# A nanobody against DNA-binding protein 7D: how single side chains shape a predicted interface

The target is DNA-binding protein 7D from Sulfolobus acidocaldarius, a small, highly charged protein. The binder is a nanobody.

Target sequence: MRGSHHHHHHGSVKVKFLLNGEEKEVDTSKIRDVSRQGKNVKFLYNDNGKYGAGNVDEKDAPKELLDMLARAEREKKLN

Starting nanobody: EVQLVESGGGVVQPGGSLRLSCVASRIIPRLEFVAWYRQTPGNQRDWLATIYSGGDTDYADSVKGRFTVSRDNAKNTVYLQMNSLRPEDTALYYCRDFLNNYWGQGTLVTVSS

In silico complex, binder last:
Amino acid sequence: MRGSHHHHHHGSVKVKFLLNGEEKEVDTSKIRDVSRQGKNVKFLYNDNGKYGAGNVDEKDAPKELLDMLARAEREKKLN
Amino acid sequence: EVQLVESGGGVVQPGGSLRLSCVASRIIPRLEFVAWYRQTPGNQRDWLATIYSGGDTDYADSVKGRFTVSRDNAKNTVYLQMNSLRPEDTALYYCRDFLNNYWGQGTLVTVSS
Repeated sequence: MRGSHHHHHHGSVKVKFLLNGEEKEVDTSKIRDVSRQGKNVKFLYNDNGKYGAGNVDEKDAPKELLDMLARAEREKKLN
Repeated sequence: EVQLVESGGGVVQPGGSLRLSCVASRIIPRLEFVAWYRQTPGNQRDWLATIYSGGDTDYADSVKGRFTVSRDNAKNTVYLQMNSLRPEDTALYYCRDFLNNYWGQGTLVTVSS
């Protein structure tokens, strides 16, 4: 039953990144904030009540992370 | 060069208040993801409060209602207002800039009668 119309219910979007040289993966549902730094997308996630930070090249960022970035950029106060 | 400086710690009686500051150097143009932590000897740093890039905040249950985190972007500064202080709030207080992974050196708060 691959490709059911419940894709958004069964799958989770993961962000793969390096933390201290090791590959790590975080579900976008755990991401609390996102910011751009140059060509990188930096993000803050909650890991069982403890914050962690991740960083991915924009070209490697999944759509869900880029959508979060766009929302965060709209919510910042502009000068 | 020092990137973050905490200040405002000191000795205060139970029930008192302090306001801590976390000031970024000019090489950090904007503090975005900032959290406050505290540490007692022999223990890990405990998370207390976070201010997000859009201005929303979160608090640990132990400080909710007593502590308030805020930001002044014109001064590139994040504050921690601590009210109704208790002896168990005695600790070294740190701010952390998650965007650049900087920590300050800490400011000591002592709550003692």

Both chains are numbered sequentially, so antibody numbering schemes do not apply. Every structure and every verdict on binding here comes from computation; nothing was tested at the bench.

The site lies mostly on the target's strands. Leu44 and Tyr51 offer a greasy, aromatic surface, Phe43 and Val34 add to it, and charged residues surround it: Arg32, Asp33 and Lys42, with Glu75 and Lys76 on a nearby helix. In the starting nanobody, Glu32 and Phe33 of CDR1 meet Lys76 and the strands. Tyr52, Ser53 and Asp58 of CDR2 sit near Arg32 and Asp33, while Phe98, Leu99 and Asn100 of CDR3 cover Leu44, Tyr51, Lys42 and Gln37. Each mutant below is compared with the reference, meaning the best design so far.

## 1. Tyr52Trp

Tyr52, in CDR2, lies against the target's Arg32, Asp33, Leu44 and Tyr51, and hydrogen-bonds to Arg32 and Tyr51. The substitution swaps it for a larger aromatic residue. The mutant is less likely to bind, by the model, and the reference stays. No dependable placement emerges for Trp52, so its contacts cannot be read. Its extra bulk may not fit here.

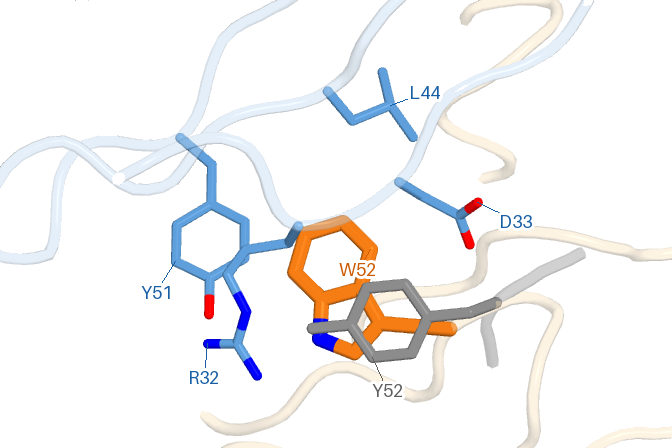
Tyr52Trp beside target residues Arg32, Asp33, Leu44 and Tyr51; the old side chain is gray, the new one orange and the target blue. Only one of the repeated predictions is pictured each time, with dashes for its possible hydrogen bonds; the text counts only contacts that most of the models share.

## 2. Tyr52Glu

The same tyrosine is now replaced by a negatively charged, non-aromatic residue. Predicted binding is weaker, and the reference is unchanged. The model again gives no trustworthy pose. A likely reason is that glutamate cannot replace an aromatic ring against Leu44 and Tyr51, even with Arg32 nearby.

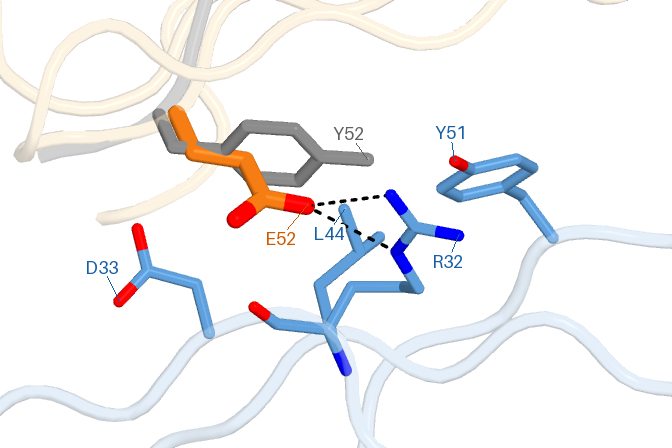
Tyr52Glu beside target residues Arg32, Asp33, Leu44 and Tyr51.

## 3. Glu32Ser

Glu32, in CDR1, forms a salt bridge with the target's Lys76 and a hydrogen bond to its Ser35. Serine is shorter and uncharged. The substitution is predicted to be damaging, so Glu32 stays in the reference. Ser32 has no reliably modelled contacts, but it cannot form a salt bridge with Lys76, which probably contributes.

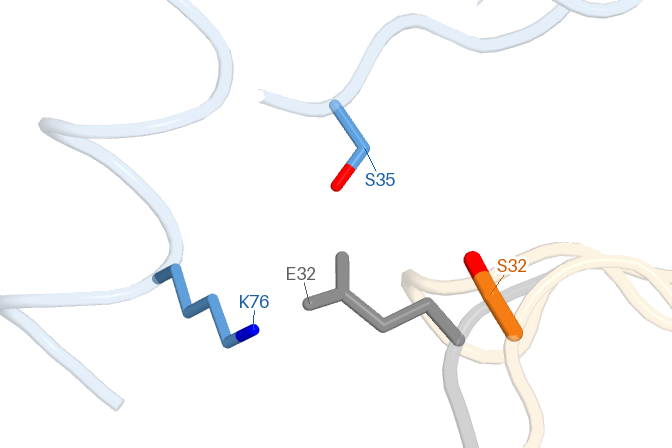
Glu32Ser beside target residues Ser35 and Lys76.

## 4. Gly54Tyr

Gly54, in CDR2, has no side chain and only grazes the target's Glu75. Tyrosine puts a large, polar aromatic group there. The mutant is more likely to bind, by the model, and becomes the new reference. The side chain of Tyr54 hydrogen-bonds to the backbone of Arg32 and rests against Asp33. Elsewhere, the binder's Phe33 now reaches Lys42, while its Arg30 comes near Lys76, a pairing of like charges. The gain plausibly comes from the new surface that tyrosine supplies.

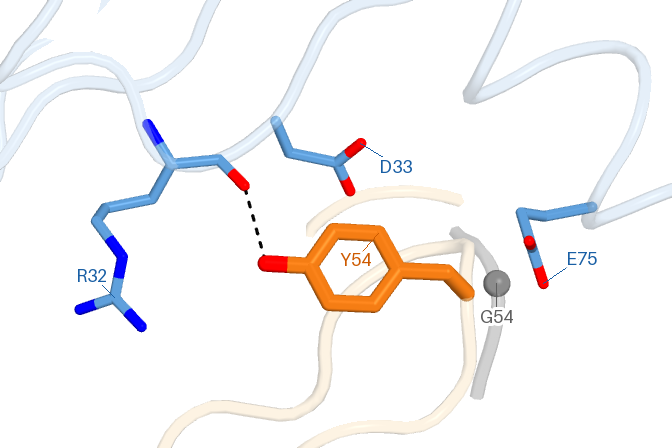
Gly54Tyr beside target residues Arg32, Asp33 and Glu75.

## 5. Asp58Glu + Phe98Leu

Two substitutions arrive together. Asp58, at the end of CDR2, forms a salt bridge with the target's Arg32; glutamate keeps the charge on a longer side chain. Phe98, in CDR3, covers Leu44 and Tyr51; leucine is greasy but not aromatic. The pair is predicted to be severely damaging, and the reference holds. Neither new residue is placed with confidence. Losing the aromatic ring may hurt, but this mutant cannot divide the blame.

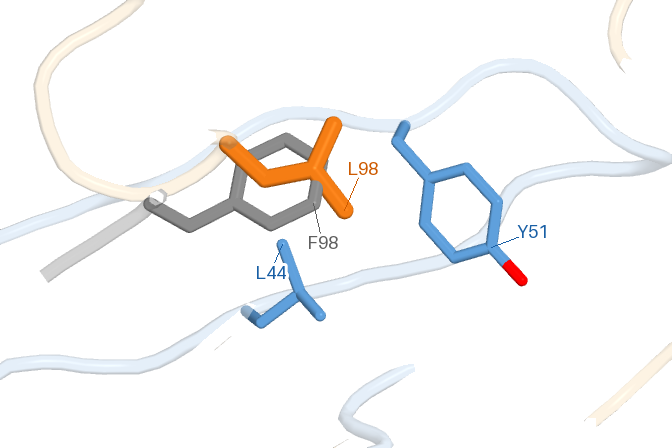
Phe98Leu beside target residues Leu44 and Tyr51.

## 6. Asp58Glu

Here the Asp58 substitution stands alone, again starting from the salt bridge to Arg32. Predicted binding is weaker, though the drop is not as large as for the pair, and the reference keeps Asp58. Glu58 hydrogen-bonds to Tyr51 instead of pairing with Arg32, and the binder's Phe33 loses its contact with Lys42. The charge is the same, so the longer side chain is the likely problem.

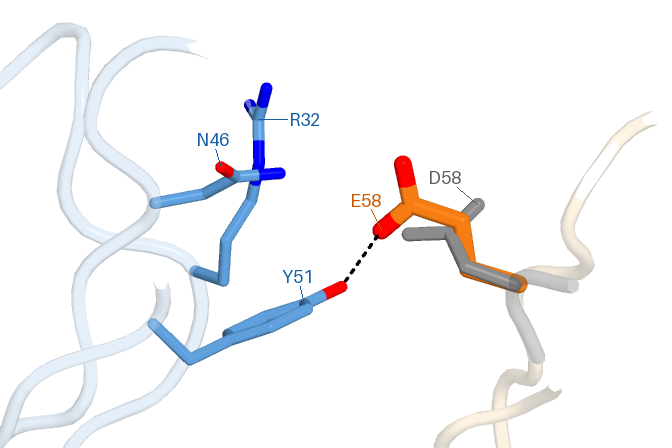
Asp58Glu beside target residues Arg32, Asn46 and Tyr51.

## 7. Tyr52His + Asp58Glu

Tyr52 still hydrogen-bonds to Arg32 and Tyr51 and lies against Arg32, Asp33 and Leu44. Histidine offers a smaller, more polar ring, and Asp58Glu comes with it. This mutant is far less likely to bind, by the model, and is set aside. No confident position is found for either residue. Asp58Glu is already unfavorable alone; histidine's smaller ring may add to the harm, but its share is not isolated.

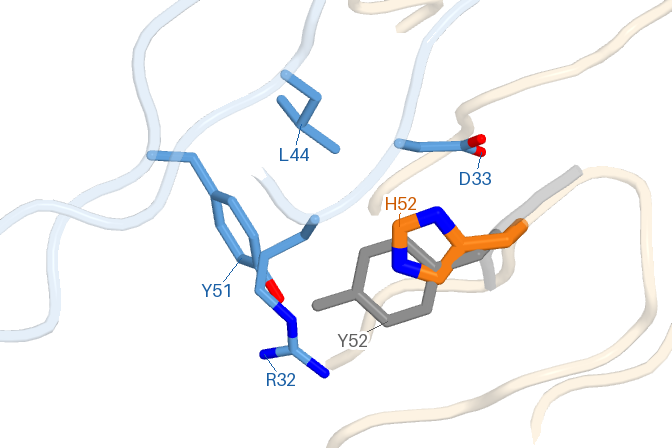
Tyr52His, laid onto the earlier design's pose, beside target residues Arg32, Asp33, Leu44 and Tyr51.

## 8. Arg30Gly + Asp58Phe

Arg30, in CDR1, lies along the target's Lys76 despite their like charges; glycine removes its side chain. At the other position, phenylalanine replaces the Asp58 that pairs with Arg32. Predicted binding is much weaker, and the reference is kept. The model cannot settle where either new residue goes. Phenylalanine has no charge to offer Arg32, a probable cost, but the effect of Arg30Gly remains unknown.

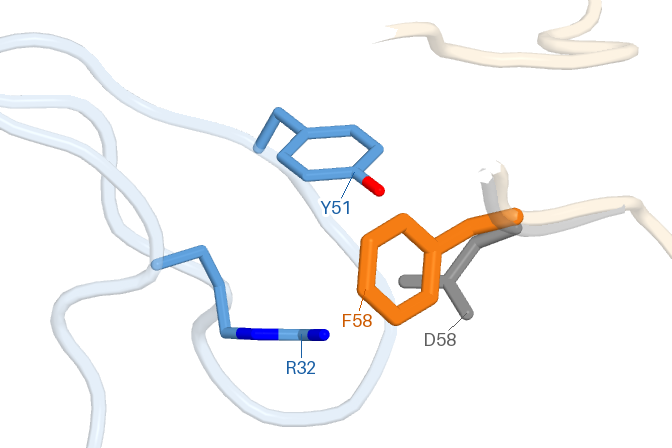
Asp58Phe, laid onto the earlier design's pose, beside target residues Arg32 and Tyr51.

## 9. Tyr52Phe + Phe98Trp

Tyr52Phe removes only a hydroxyl, from a residue that hydrogen-bonds to Arg32 and Tyr51. Phe98Trp enlarges the aromatic residue over Leu44 and Tyr51. Together they are predicted to be advantageous, and both enter the reference. Phe52 gives up the hydrogen bonds but still covers Arg32, Asp33 and Leu44, and also touches Tyr51. Trp98 extends onto Gly52 and Ala53. Nearby, Asp58 gains a hydrogen bond to Tyr51 as Thr50 loses one. More aromatic surface may explain the gain, though the two substitutions cannot be credited separately.

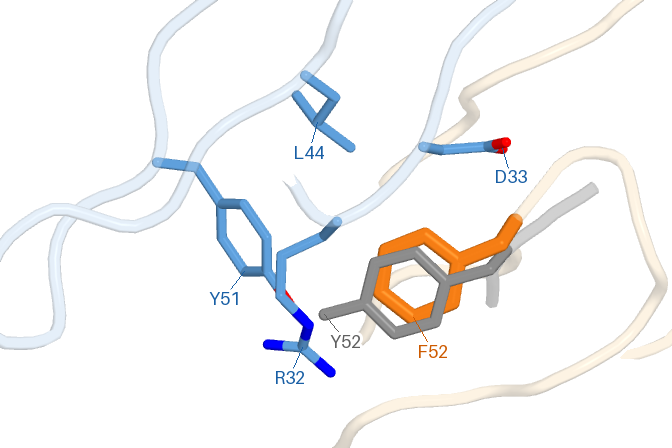
Tyr52Phe beside target residues Arg32, Asp33, Leu44 and Tyr51.

## 10. Leu99Phe

Leu99, in CDR3, touches Lys42, and its backbone hydrogen-bonds to that residue. The substitution exchanges a branched greasy side chain for an aromatic ring. The mutant is far more likely to bind, by the model, and becomes the reference. Phe99 keeps the contacts with Lys42, including the backbone hydrogen bond, and spreads onto Ser35 and Gln37. The binder's Glu32 also gains a hydrogen bond to Ser35. The larger side chain probably helps by covering more of the strand surface.

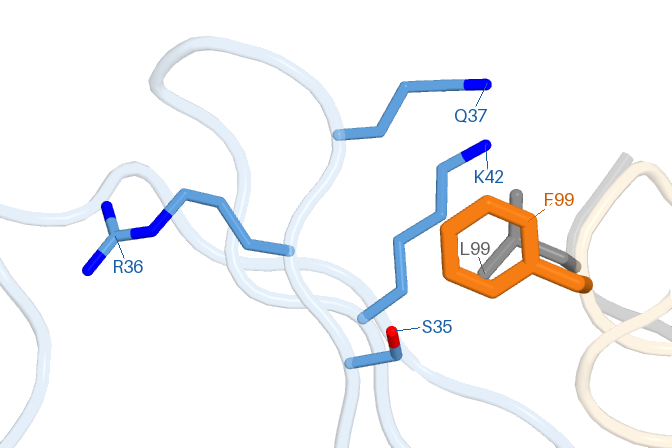
Leu99Phe beside target residues Ser35, Arg36, Gln37 and Lys42.

## 11. Asp58Glu

This substitution returns on the newer reference, where Asp58 has both its salt bridge to Arg32 and a hydrogen bond to Tyr51. It is predicted to be severely damaging, a larger loss than before, and Asp58 stays. This time Glu58 has no confident pose. The added length is again the simplest explanation, since the charge does not change.

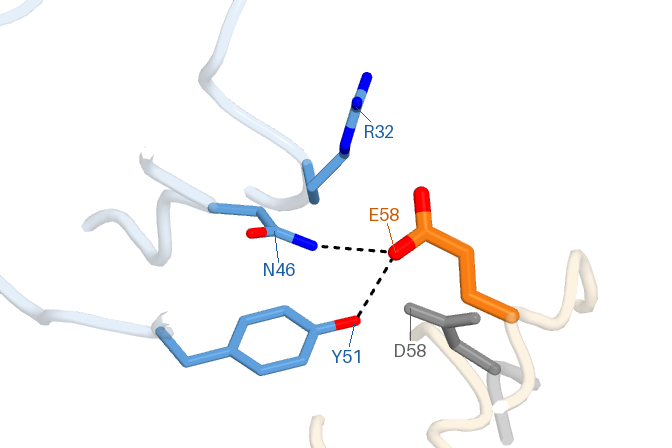
Asp58Glu beside target residues Arg32, Asn46 and Tyr51.

## 12. Phe52Tyr + Asp58Glu

Phe52, which covers Arg32, Asp33, Leu44 and Tyr51, regains a hydroxyl, while Asp58 is lengthened once more. Predicted binding is much weaker, and the reference does not move. Neither residue is reliably placed. Asp58Glu alone brings a large loss on this same background, so all that can be said is that tyrosine does not rescue it.

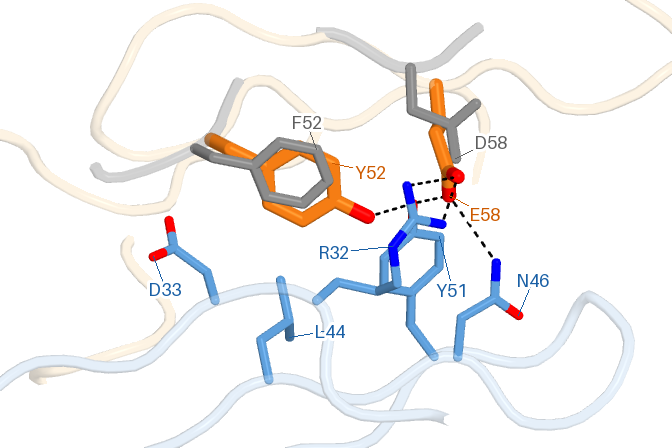
Phe52Tyr + Asp58Glu beside target residues Arg32, Asp33, Leu44, Asn46 and Tyr51.

## 13. Phe52Tyr

Now the hydroxyl returns by itself, on the ring that rests against Arg32, Asp33, Leu44 and Tyr51. By the model, the mutant is far less likely to bind, and Phe52 remains in the reference. With no dependable pose for Tyr52, the contacts do not explain so large a drop. The result does show that phenylalanine is preferred here once Trp98 and Phe99 are present.

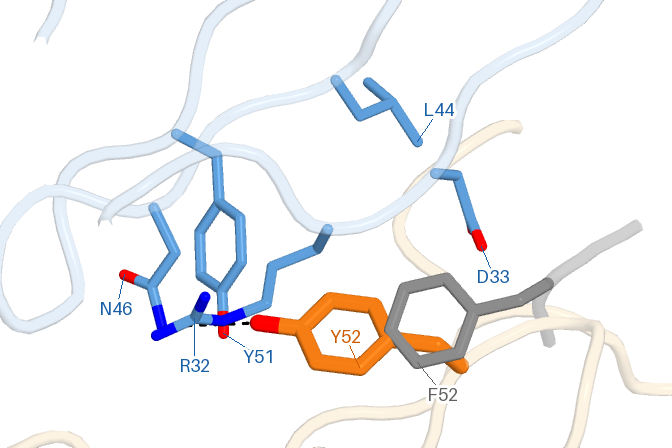
Phe52Tyr beside target residues Arg32, Asp33, Leu44, Asn46 and Tyr51.

## 14. Trp98Gln

Trp98 spans the target's Leu44, Tyr51, Gly52 and Ala53. Glutamine is smaller, polar and not aromatic. The substitution is predicted to be severely damaging, so the reference keeps Trp98. Gln98 touches only Leu44. Around it, Thr50 loses Tyr51, Glu32 loses its packing against Ser35, and Phe99 trades Ser35 for the target's Asn55. The likely cause is the loss of a broad aromatic surface.

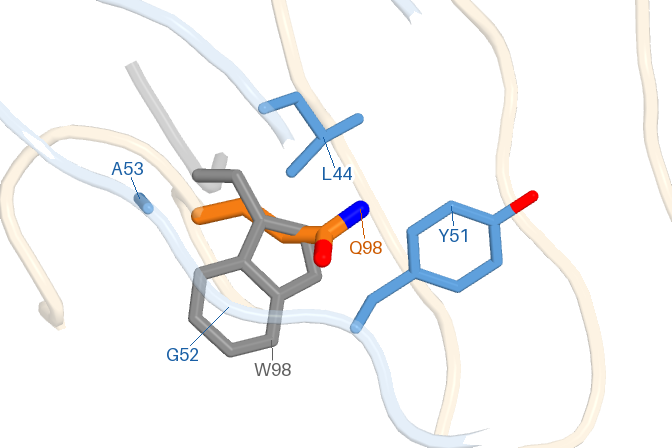
Trp98Gln beside target residues Leu44, Tyr51, Gly52 and Ala53.

## 15. Glu32Arg + Thr50Asn

Glu32 bonds to Ser35 and pairs with Lys76; arginine reverses its charge. Thr50, in CDR2, rests on Tyr51, and asparagine is a somewhat larger polar replacement. Predicted binding falls sharply, and the reference is retained. Neither new side chain has a confident pose. Arginine near Lys76 would set like charges together, a plausible cost, but the contribution of Thr50Asn cannot be separated.

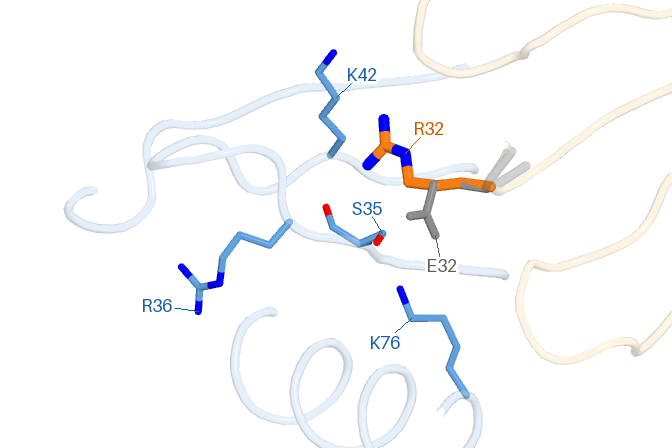
Glu32Arg, laid onto the earlier design's pose, beside target residues Ser35, Arg36, Lys42 and Lys76.

## 16. Phe52Glu

Glutamate is placed at position 52 again, this time replacing the phenylalanine that covers Arg32, Asp33, Leu44 and Tyr51. The mutant is far less likely to bind, by the model, and the reference stands. Glu52 cannot be placed reliably. As with Tyr52Glu, a charged, non-aromatic side chain is probably a poor partner for Leu44 and Tyr51.

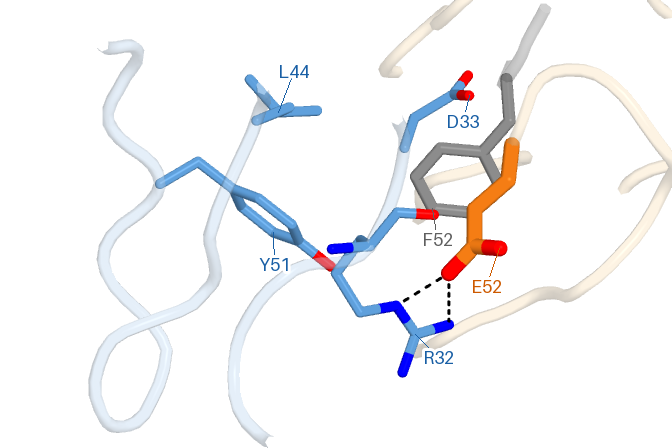
Phe52Glu beside target residues Arg32, Asp33, Leu44 and Tyr51.

## 17. Phe99Trp

Phe99 lies over Ser35, Gln37 and Lys42, with its backbone bonded to Lys42. Tryptophan is aromatic too, but larger. The substitution is predicted to be severely damaging, and Phe99 stays. No trustworthy contacts are available for Trp99. Since phenylalanine does well here, excess size is the likeliest objection.

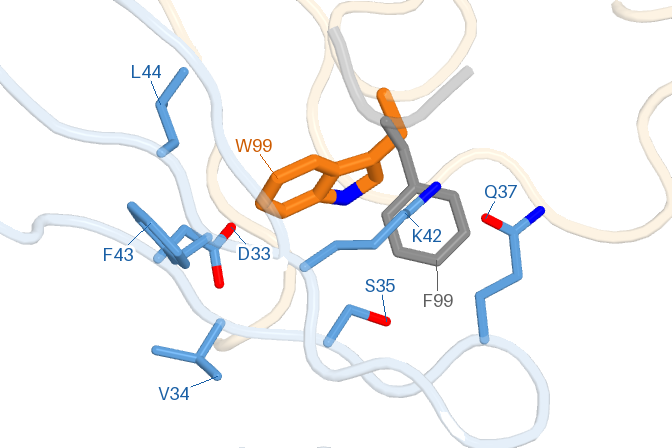
Phe99Trp beside target residues Asp33, Val34, Ser35, Gln37, Lys42, Phe43 and Leu44.

## 18. Phe33Thr + Tyr54Gly

The binder's Phe33 reaches across Asp33, Val34, Ser35, Lys42, Phe43 and Leu44; threonine is small and polar. Tyr54 touches Asp33 and Glu75, its side chain bonds to the backbone of Arg32, and its own backbone bonds to Asn79. Glycine removes that side chain. Predicted binding is much weaker, and the reference is unchanged. The nanobody shifts on the target: Thr33 keeps only a hydrogen bond to Asp33, and Gly54 merely brushes Glu75. Lost side-chain surface probably matters, but the pair does not show which substitution costs more.

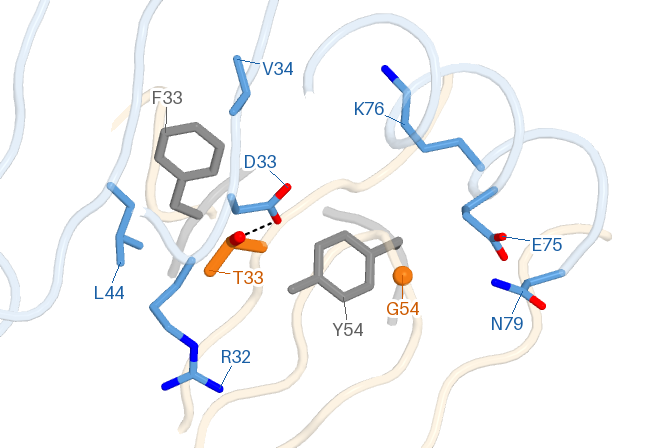
Phe33Thr + Tyr54Gly beside target residues Arg32, Asp33, Val34, Leu44, Glu75, Lys76 and Asn79.

## The final design

The best design overall is the mutant from Leu99Phe, which also carries Gly54Tyr, Tyr52Phe and Phe98Trp. It is predicted to be far more likely to bind than the starting nanobody.

Final nanobody: EVQLVESGGGVVQPGGSLRLSCVASRIIPRLEFVAWYRQTPGNQRDWLATIFSYGDTDYADSVKGRFTVSRDNAKNTVYLQMNSLRPEDTALYYCRDWFNNYWGQGTLVTVSS

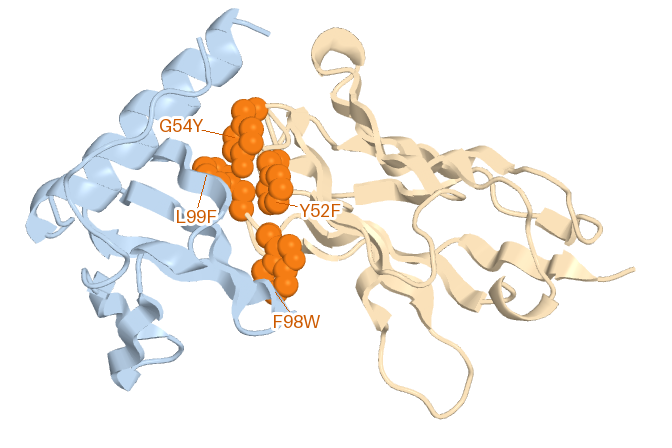
The whole final complex, with the target pale blue, the binder pale orange and the side chains that differ from the start shown as orange spheres.

## What this target wants from a binder

The predictions favor aromatic side chains of the right size over the strands. At position 52, phenylalanine suits the surface formed by Arg32, Asp33, Leu44 and Tyr51. Glutamate and tryptophan are disfavored, and tyrosine loses out in the latest background; histidine was tried only alongside another substitution. At position 99, phenylalanine is preferred to both leucine and tryptophan. At position 98, a broad aromatic residue is favored over glutamine, though tryptophan's advantage over phenylalanine was never isolated. Tyrosine at 54 is preferred to glycine.

Charge matters around that core. Position 58 calls for aspartate opposite Arg32, and even glutamate, with the same charge, is disfavored. Position 32 favors glutamate, near Lys76 and Ser35, over serine; arginine also looks poor, but only in a pair. Phe33 makes broad contacts and is probably worth keeping, though its replacement was never tested alone. The roles of Arg30 and Thr50 remain unresolved, and Trp47, Ser53 and Asn100 touch the target but were never varied.

For this site, then, the predictions advise against putting charge or small polar groups where the aromatic residues sit, against lengthening Asp58, and against assuming that a bigger ring is always better.